# Side-chain swaps in a nanobody against a YCII-related protein

The target was a bacterial YCII-related domain-containing protein.

Target sequence: MFIVSITYTAPLEAIDAALPDHVAFLDRHYAAGVFIASGRKVPRTGGVILAAAASREALSALLAEDPFSRKGLATYQVEEFIPSKSSPDIRKFFDAGK

Starting nanobody, numbered sequentially along the chain: QVQLQESGGGLVQPGGSLRLSCAASGFEFSEYIMYWVRQAPEKGLEWVSTITGDGRYKYYKDSVKGRFTVSRDNAKNTLYLQMNSLKPEDAAQYYCAKHSRGLALTSGEFASRGQGTQVTVSS

The two are predicted to dock like this:
């Protein structure tokens, strides 16, 4: 399991122009079961993605297809963790196959 | 139950080509992301390639880009890896794997894989 921290390196106007394509990228990987959840940082300096992938390298290859990455609008920091505990209400999202 | 069987490995010279196959059963193959991974002697499991369920998106480890091509035939429940311009560093046991949230190559968790097929590259 991975936490992806996206940090914008471009003005918000450029981010907003690319946002529809970025959302389409996210939606493909939600459907595939790779992305579990994501959200915008507060303040609006980037985003966070909770992801399941085979390895850090496999995830990095996938993230390179993000329109924000392809257009040089953001940088990515990735933390790997092994999910050992969760609240009961969200446990299914860590154990669900696909 | 999930079953995966790799084939098509062998001995080739540097610069040679091989085509690996992975026969899948026991799950809805077309709905799942599939991986190719490899393990060289005395090394951990290494990610090689990813393909989405519908086959539209493909991803590769940098050292194999332009040389390897992943594909799938969902009508035949079969995953493929075309390996061209093989190098000695590509020698490994190759496995296919079904995507799951429990799959973690770093920790050695690799429950949904086959027996593997050996690729040997010698001059």
């Amino acid at each position: 399991m991975f936490i992806v921290s996206i940090t914008y390196t471009a003005p918000l106007e450029a981010i907003d122009a690319a946002l529809p394509d970025h959302v389409a990228f996210l939606d493909r990987h939600y459907a595939a079961g790779v992305f579990i959840a994501s959200g915008r940082k507060v303040p609006r300096t980037g985003g966070v993605i909770l992801a399941a992938a085979a390895s850090r390298e496999a995830l990095s290859a996938l993230l390179a297809e993000d329109p924000f990455s392809r257009k040089g609008l953001a940088t990515y920091q990735v933390e790997e963790f092994i999910p050992s505990k969760s609240s009961p209400d969200i446990r299914k999202f860590f154990d669900a196959g696909k | 139950q999930v079953q995966l069987q790799e084939s098509g490995g062998g001995l080739v010279q540097p610069g040679g080509s091989l085509r690996l196959s992975c026969a899948a059963s026991g799950f809805e193959f077309s709905e799942y992301i599939m991986y190719w991974v490899r393990q060289a002697p005395e090394k951990g499991l290494e990610w090689v390639s990813t393909i989405t369920g519908d086959g539209r998106y493909k991803y590769y480890k940098d050292s194999v880009k332009g040389r390897f091509t992943v594909s799938r035939d969902n009508a035949k429940n079969t995953l493929y890896l075309q390996m061209n311009s093989l190098k000695p560093e590509d020698a490994a046991q190759y496995y296919c794997a079904k995507h799951s949230r429990g799959l973690a190559l770093t920790s050695g968790e690799f429950a949904s894989r086959g027996q593997g097929t050996q690729v040997t590259v010698s001059s």

All structures and outcomes here were predicted by computation rather than measured, and real binding may differ.

## The binder's CDR loops

The first variant made the swaps Leu103Phe and Leu105Glu in CDR3. The starting design had no reliable placement on the target, so neither leucine had identifiable partners. The predicted effect was negative. The variant could not be placed either, and the start remained the incumbent, the best design so far.

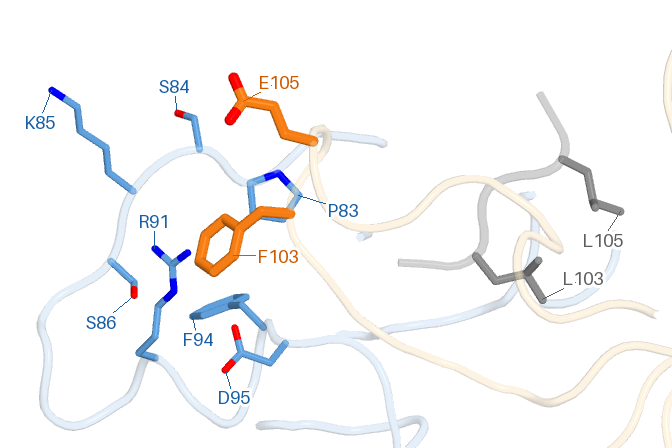
Leu103Phe and Leu105Glu near target Lys85, Arg91 and Phe94, with old side chains gray, new ones orange and target residues blue. Only one of the repeated predictions is pictured each time, with dashes for its possible hydrogen bonds; the text goes by what most predictions agree on, which may be fewer bonds.

The next variant paired Thr50Ile in CDR2 with Ala104Ile in CDR3, again at positions with no known partners. It was disfavored by the calculation. The added hydrophobic bulk produced no dependable binding geometry.

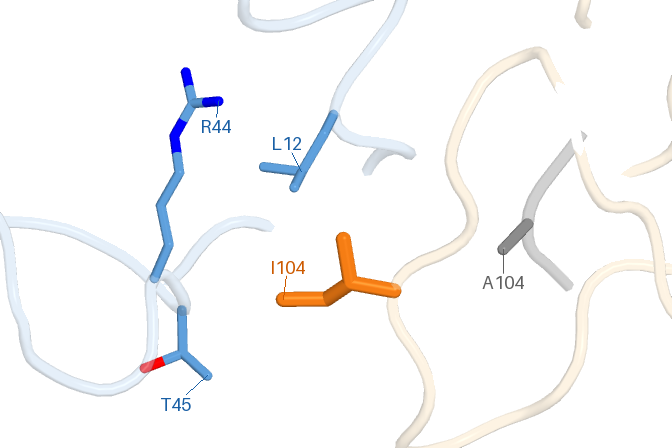
Ala104Ile with target Leu12, Arg44 and Thr45, the old binder overlaid on the new pose.

Tyr35Asn in CDR1 and Tyr59Asp in CDR2 exchanged two aromatic rings, their contacts also undefined, for short polar groups. Predicted affinity was lower. The pose stayed uncertain and offered no explanation.

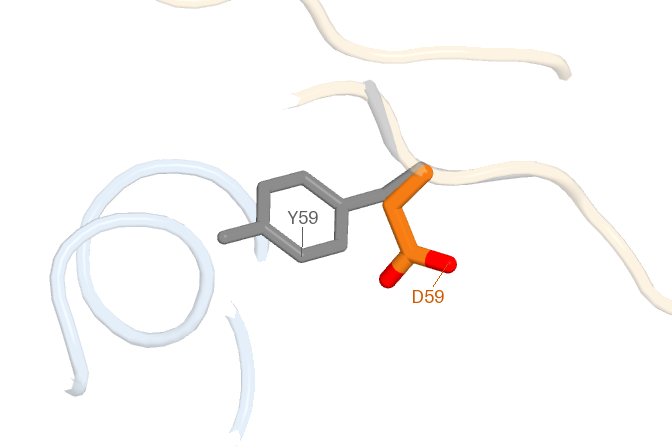
Tyr59Asp, with no target residue near enough to show.

Ile33Leu in CDR1 and Phe110Leu in CDR3 altered two hydrophobic residues of the still unplaced starting design. The pair was predicted to be strongly beneficial and became the incumbent. A defined complex emerged, in which Leu33 grazed target Ala32 and Val34 while Leu110 made no lasting contact. Such sparse contacts could not explain the gain. Either swap may have changed how the loops sat.

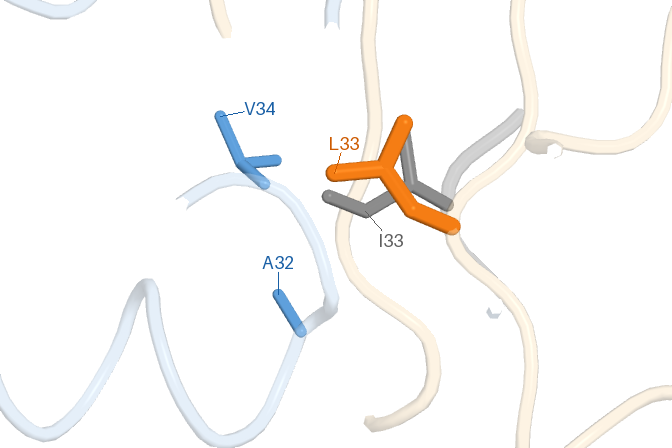
Ile33Leu beside target Ala32 and Val34.

## Contacts around target Phe93, His29 and Ala54

Ser100Asp and Arg101Pro were then made in CDR3. Ser100 had brushed target Gly97, while Arg101 lay against target Ile36, Ala52 and Phe93 and hydrogen-bonded to the Phe93 backbone. The variant was predicted to be neutral and was not kept. Asp100 still brushed Gly97, and Pro101 retained only the packing on Phe93, suggesting that the arginine's hydrogen bond was dispensable.

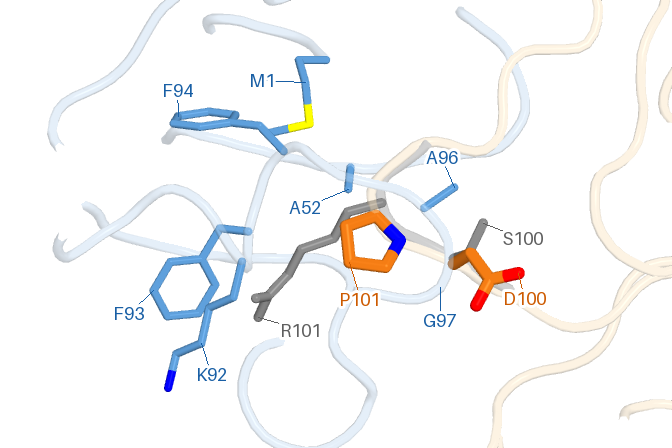
Arg101Pro and Ser100Asp with target Ala52, Phe93 and Gly97.

Tyr32Pro and Tyr59Ala removed two tyrosines. Tyr32, in CDR1, had no stable partner, whereas Tyr59 hydrogen-bonded to target His29 and rested on Ala61, Leu62 and Glu65 of a target helix. The swaps were predicted to destabilize the complex greatly, and no reliable pose remained. Alanine could supply neither the ring surface nor the hydroxyl, although proline may also have distorted CDR1.

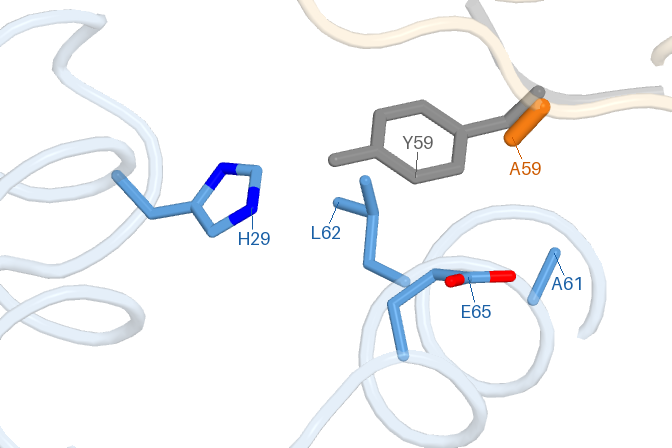
Tyr59Ala facing target His29, Ala61, Leu62 and Glu65.

Tyr59Trp changed the same helix-facing residue, together with Leu103Asp at a leucine touching target Ala54. Predicted affinity was much lower, and the binder lost its defined placement. The larger indole may have fitted poorly, or a carboxylate may have been costly beside a nonpolar methyl group.

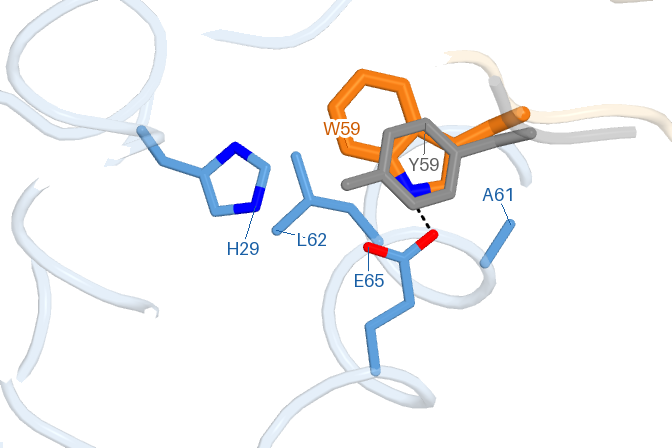
Tyr59Trp among target His29, Ala61, Leu62 and Glu65.

Another variant combined Tyr59Ser, at that helix contact, with Tyr35Phe. Tyr35 had packed against target Ala54 and hydrogen-bonded to its backbone. The calculation strongly disfavored the pair and gave no trustworthy pose. One position had lost its ring and the other its hydroxyl, and either loss could have been responsible.

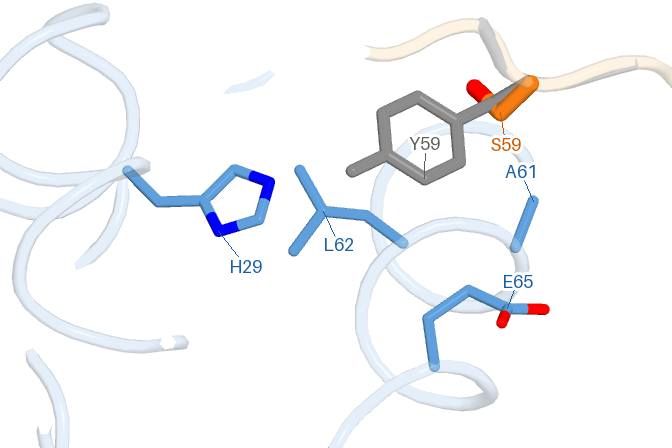
Tyr59Ser overlaid on the earlier pose, near target His29, Leu62 and Glu65.

Ser100Pro and Arg101Pro placed consecutive prolines where CDR3 had met target Gly97, Ile36, Ala52 and Phe93. The predicted effect was negative. Pro100 stayed lightly against Gly97, but Pro101 moved to target Ala53 and Ala54, and binder Leu103 and Leu105 lost their packing on Ala54. Because Pro101 had been tolerated beside aspartate, the second proline probably constrained the loop unfavorably.

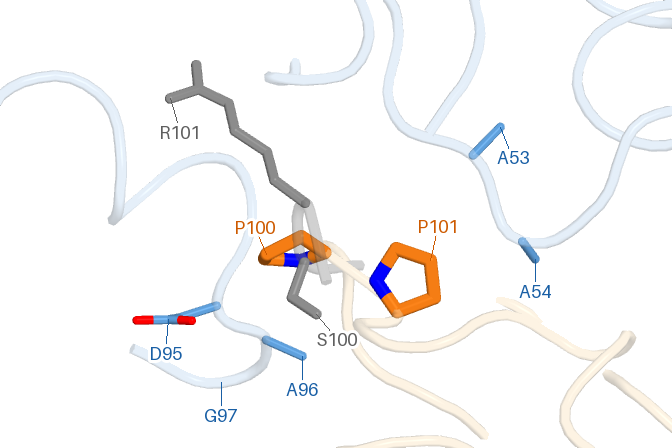
Ser100Pro and Arg101Pro with target Ala53, Ala54 and Gly97.

Tyr59Ser was next paired with Arg101Ile, changing the binder's contacts with target His29 and Phe93, respectively. The variant was predicted to be deleterious. Ile101 nestled among target Met1, Ile36, Ala52, Phe93 and Phe94, but Ser59 only skimmed Ala61. Binder Tyr57 left target Arg28 for His29, Glu65 and the Leu62 backbone. Apparently neither this shift nor the isoleucine's hydrophobic packing made up for Tyr59.

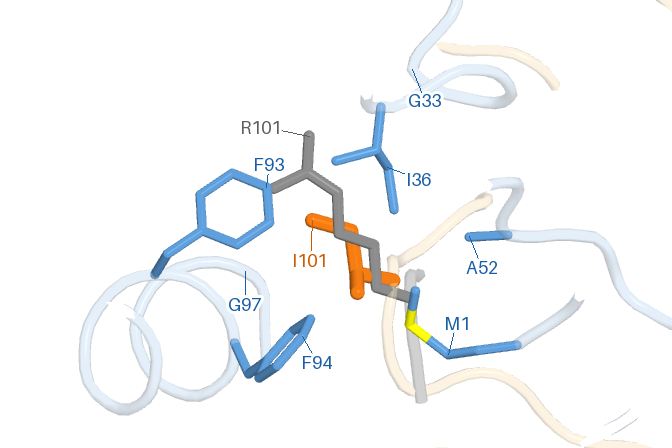
Arg101Ile amid target Met1, Ile36, Ala52, Phe93 and Phe94.

Tyr57Arg replaced the CDR2 ring that lay on target Arg28. It came with Leu105Pro, at a residue that packed on target Ala54 and shared a backbone-to-backbone hydrogen bond with it. Predicted affinity was far lower, with no settled pose. Proline lacks an amide hydrogen and may have disrupted the backbone pairing, while the new arginine may have been repelled by Arg28.

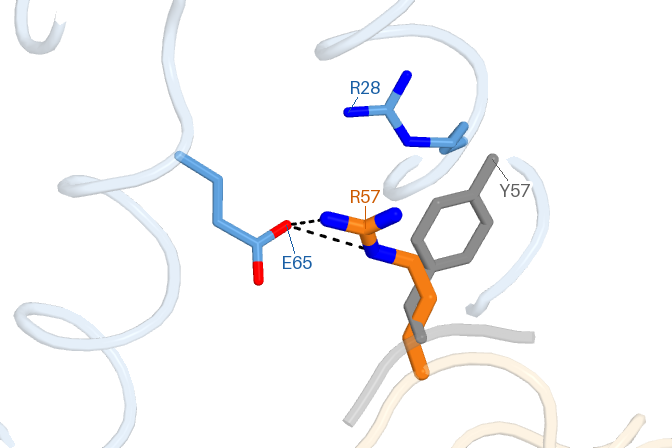
Tyr57Arg near target Arg28 and Glu65.

Leu33Ile restored the original residue beside target Ala32 and Val34, and Tyr35Phe removed the hydroxyl bonded to the target Ala54 backbone. The predicted effect was strongly negative, and the placement became uncertain again. This was consistent with a role for Leu33, the Tyr35 hydroxyl or both, but isolated neither.

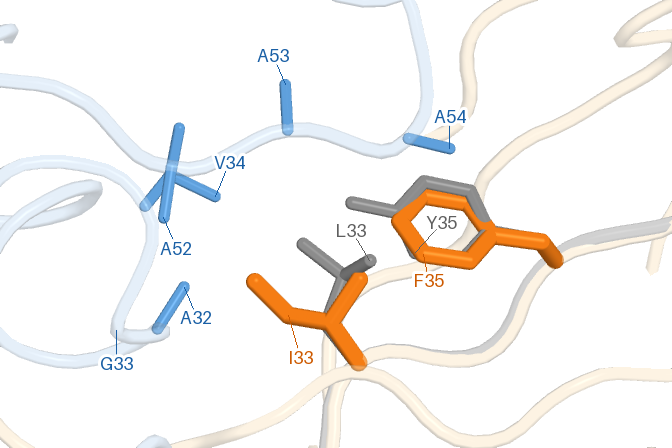
Leu33Ile and Tyr35Phe overlaid on the earlier pose, near target Ala32, Val34 and Ala54.

## CDR3 and the neighboring CDR1 and CDR2 contacts

His99Lys was tested with Leu103Phe. His99, in CDR3, had hydrogen-bonded to the target Gly33 backbone and contacted Gly33, Val34 and Ala52, while Leu103 touched Ala54. The pair was predicted to be highly deleterious and left no credible pose. A flexible, charged lysine was plausibly a poor substitute for a compact ring on this uncharged patch, though the phenylalanine may have contributed.

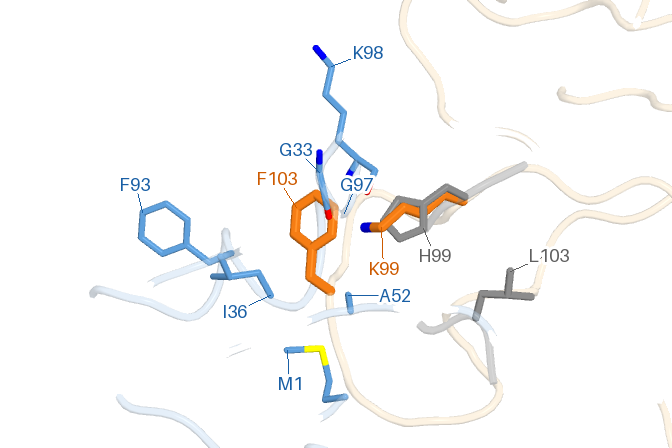
His99Lys and Leu103Phe overlaid on the earlier pose, near target Gly33, Ala52 and Phe93.

Ser100Glu and Ala104Thr enlarged two residues that had only grazed target Gly97 and Ala54, respectively. They were predicted to stabilize the complex and were carried forward in a new incumbent. Glu100 packed against Gly97, while Thr104 contacted target Phe2 and Ala54 and hydrogen-bonded to Glu80, on a target strand. Binder Thr106 also gained packing on Glu80, although His99 lost target Val34 and Leu103 lost Ala54. Offering a hydroxyl to the carboxylate was a likely benefit, but the swaps were not tested separately.

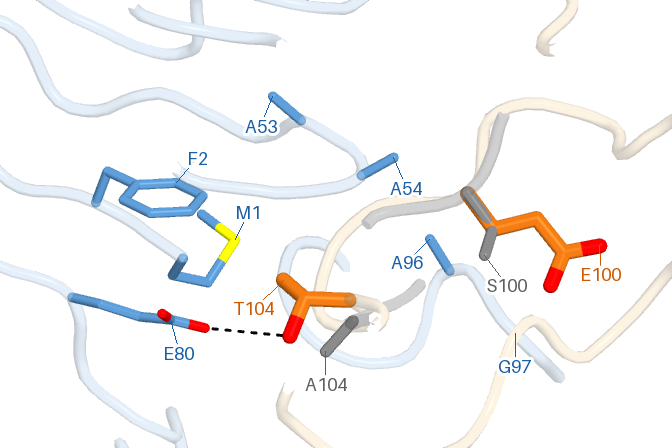
Ala104Thr and Ser100Glu with target Phe2, Ala54, Glu80 and Gly97.

Tyr57Trp and Tyr59Phe exchanged the rings that met target Arg28 and His29, respectively. The calculation heavily disfavored this variant and could not position it reliably. Aromatic character alone seemed insufficient: phenylalanine could not hydrogen-bond to His29, and tryptophan may have been too bulky at position 57.

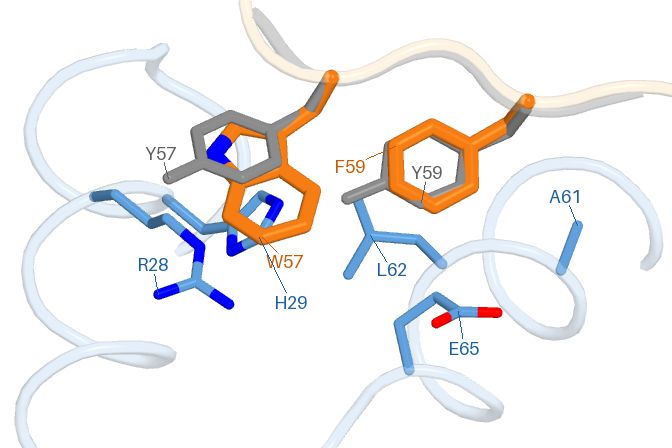
Tyr57Trp and Tyr59Phe overlaid on the earlier pose, near target Arg28, His29 and Glu65.

Thr50Phe and Thr106Lys replaced one threonine lightly touching target Ala58 and another packed against and hydrogen-bonded to target Glu80. Predicted affinity was much lower, and no clear binding mode survived. Although lysine could in principle pair with glutamate, its length may not have suited the site, or the phenylalanine may have crowded the target helix.

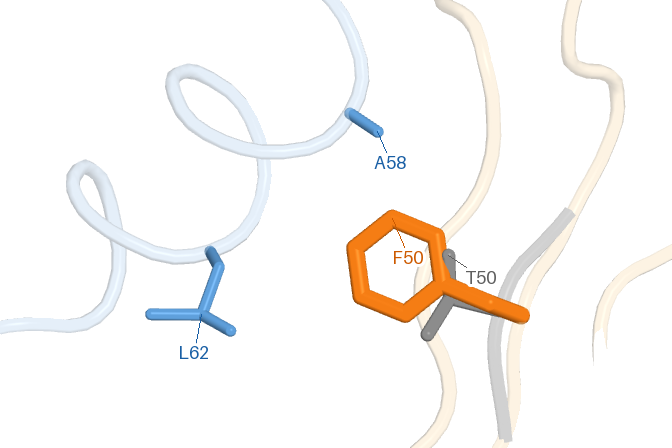
Thr50Phe overlaid on the earlier pose, beside target Ala58 and Leu62.

Tyr59Trp and His99Tyr enlarged the residues that hydrogen-bonded to target His29 and the Gly33 backbone. They were predicted to destabilize the complex severely. No dependable contacts could be read. Both new rings could still donate hydrogen bonds, so size and geometry probably mattered at one or both sites.

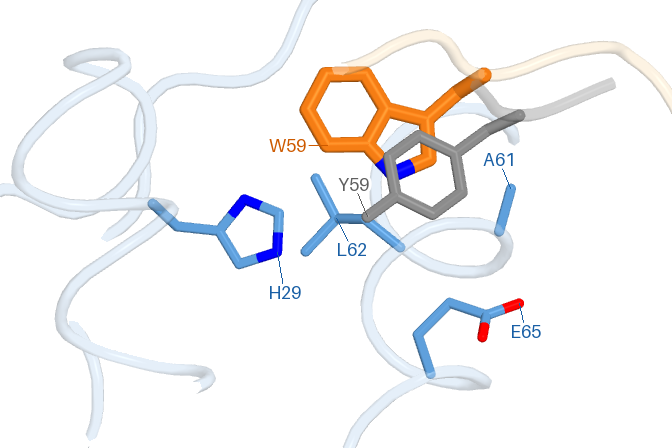
Tyr59Trp opposite target His29, Ala61, Leu62 and Glu65.

Tyr35Pro and Thr106Asp changed the binder's hydrogen-bond partners for target Ala54 and Glu80. The predicted effect was strongly negative. Pro35 still touched Ala54 but lacked the bond, and binder His99 shifted from target Gly33 to Ala53 and Ala54. Asp106 contacted target Ser55 and bonded to the target Arg56 backbone, but sat against the similarly charged Glu80. Repulsion and the lost tyrosine bond were both plausible costs.

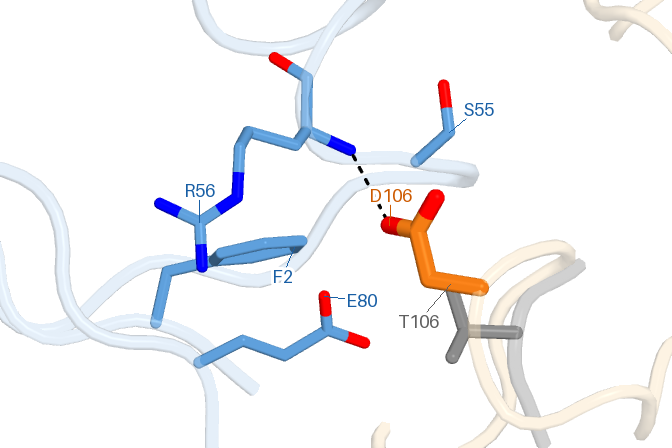
Thr106Asp with target Phe2, Ser55, Arg56 and Glu80.

## The periphery of the interface

Glu31Ser in CDR1 and Arg56Glu in CDR2 altered two charged binder residues with no persistent target contact. Predicted affinity was higher, and the variant became the incumbent. Neither new residue engaged the target steadily, and binder Thr104 lost its packing on target Ala54, so the contacts did not explain the gain. Altered electrostatics or loop preferences were possible causes.

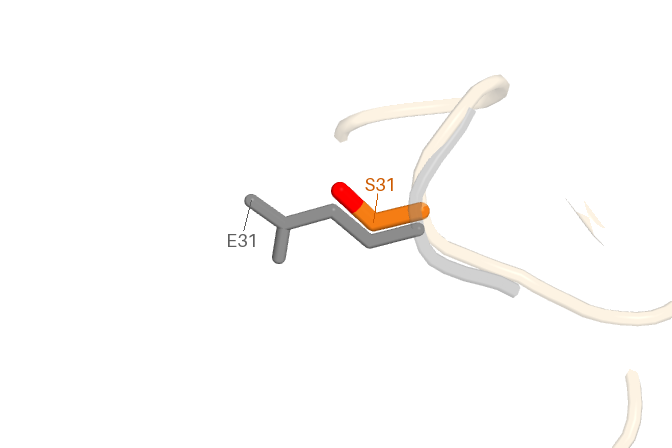
Glu31Ser, with no target residue close enough to show.

## The interface as a whole

The best design carried Glu31Ser, Ile33Leu, Arg56Glu, Ser100Glu, Ala104Thr and Phe110Leu. The calculation favored it greatly over the start, although confidence in its interface was only moderate.

Final sequence: QVQLQESGGGLVQPGGSLRLSCAASGFEFSSYLMYWVRQAPEKGLEWVSTITGDGEYKYYKDSVKGRFTVSRDNAKNTLYLQMNSLKPEDAAQYYCAKHERGLTLTSGELASRGQGTQVTVSS

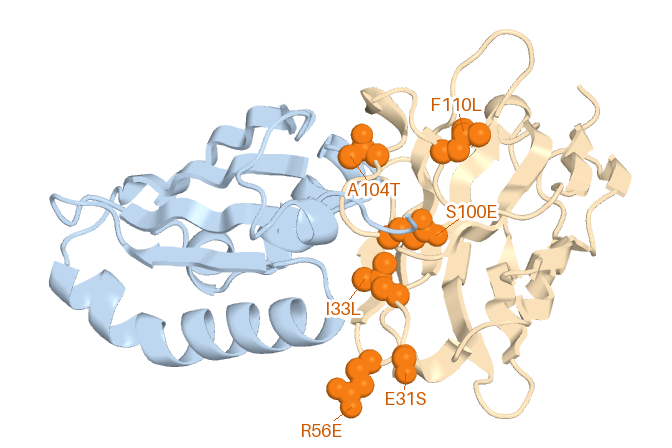
The final complex, with the target pale blue, the binder pale orange and side chains differing from the start as orange spheres.

The predictions favored a binder that hydrogen-bonded to the target's loop backbone while covering its small nonpolar residues. Binder Tyr35 and the Leu105 backbone bonded to target Ala54, and binder His99 bonded to target Gly33. Nearby, the small neutral hydroxyl side chains of Thr104 and Thr106 suited target Glu80. Binder position 101 appeared more tolerant, offering packing surface to target Phe93 without needing a charge.

Along the target helices, the predictions favored tyrosines at binder positions 57 and 59, each combining packing with a hydrogen bond, to target Arg28 and His29 respectively. Every variant replacing Tyr59 was disfavored, though each carried a second swap. The framework also took part, untested by swaps: Trp47 covered target Glu57, Ala58 and Ala61, and Lys61 formed a salt bridge with target Glu57. With little direct contact, binder Leu33 and Leu110 were favored as a pair, as were Ser31 and Glu56.

Within the limits of paired swaps, the predictions argued against removing the hydroxyls at binder positions 35 and 59, adding bulk at 50, 59 or 99, putting proline at 105 or at both 100 and 101, and placing like charges beside target Arg28 or Glu80.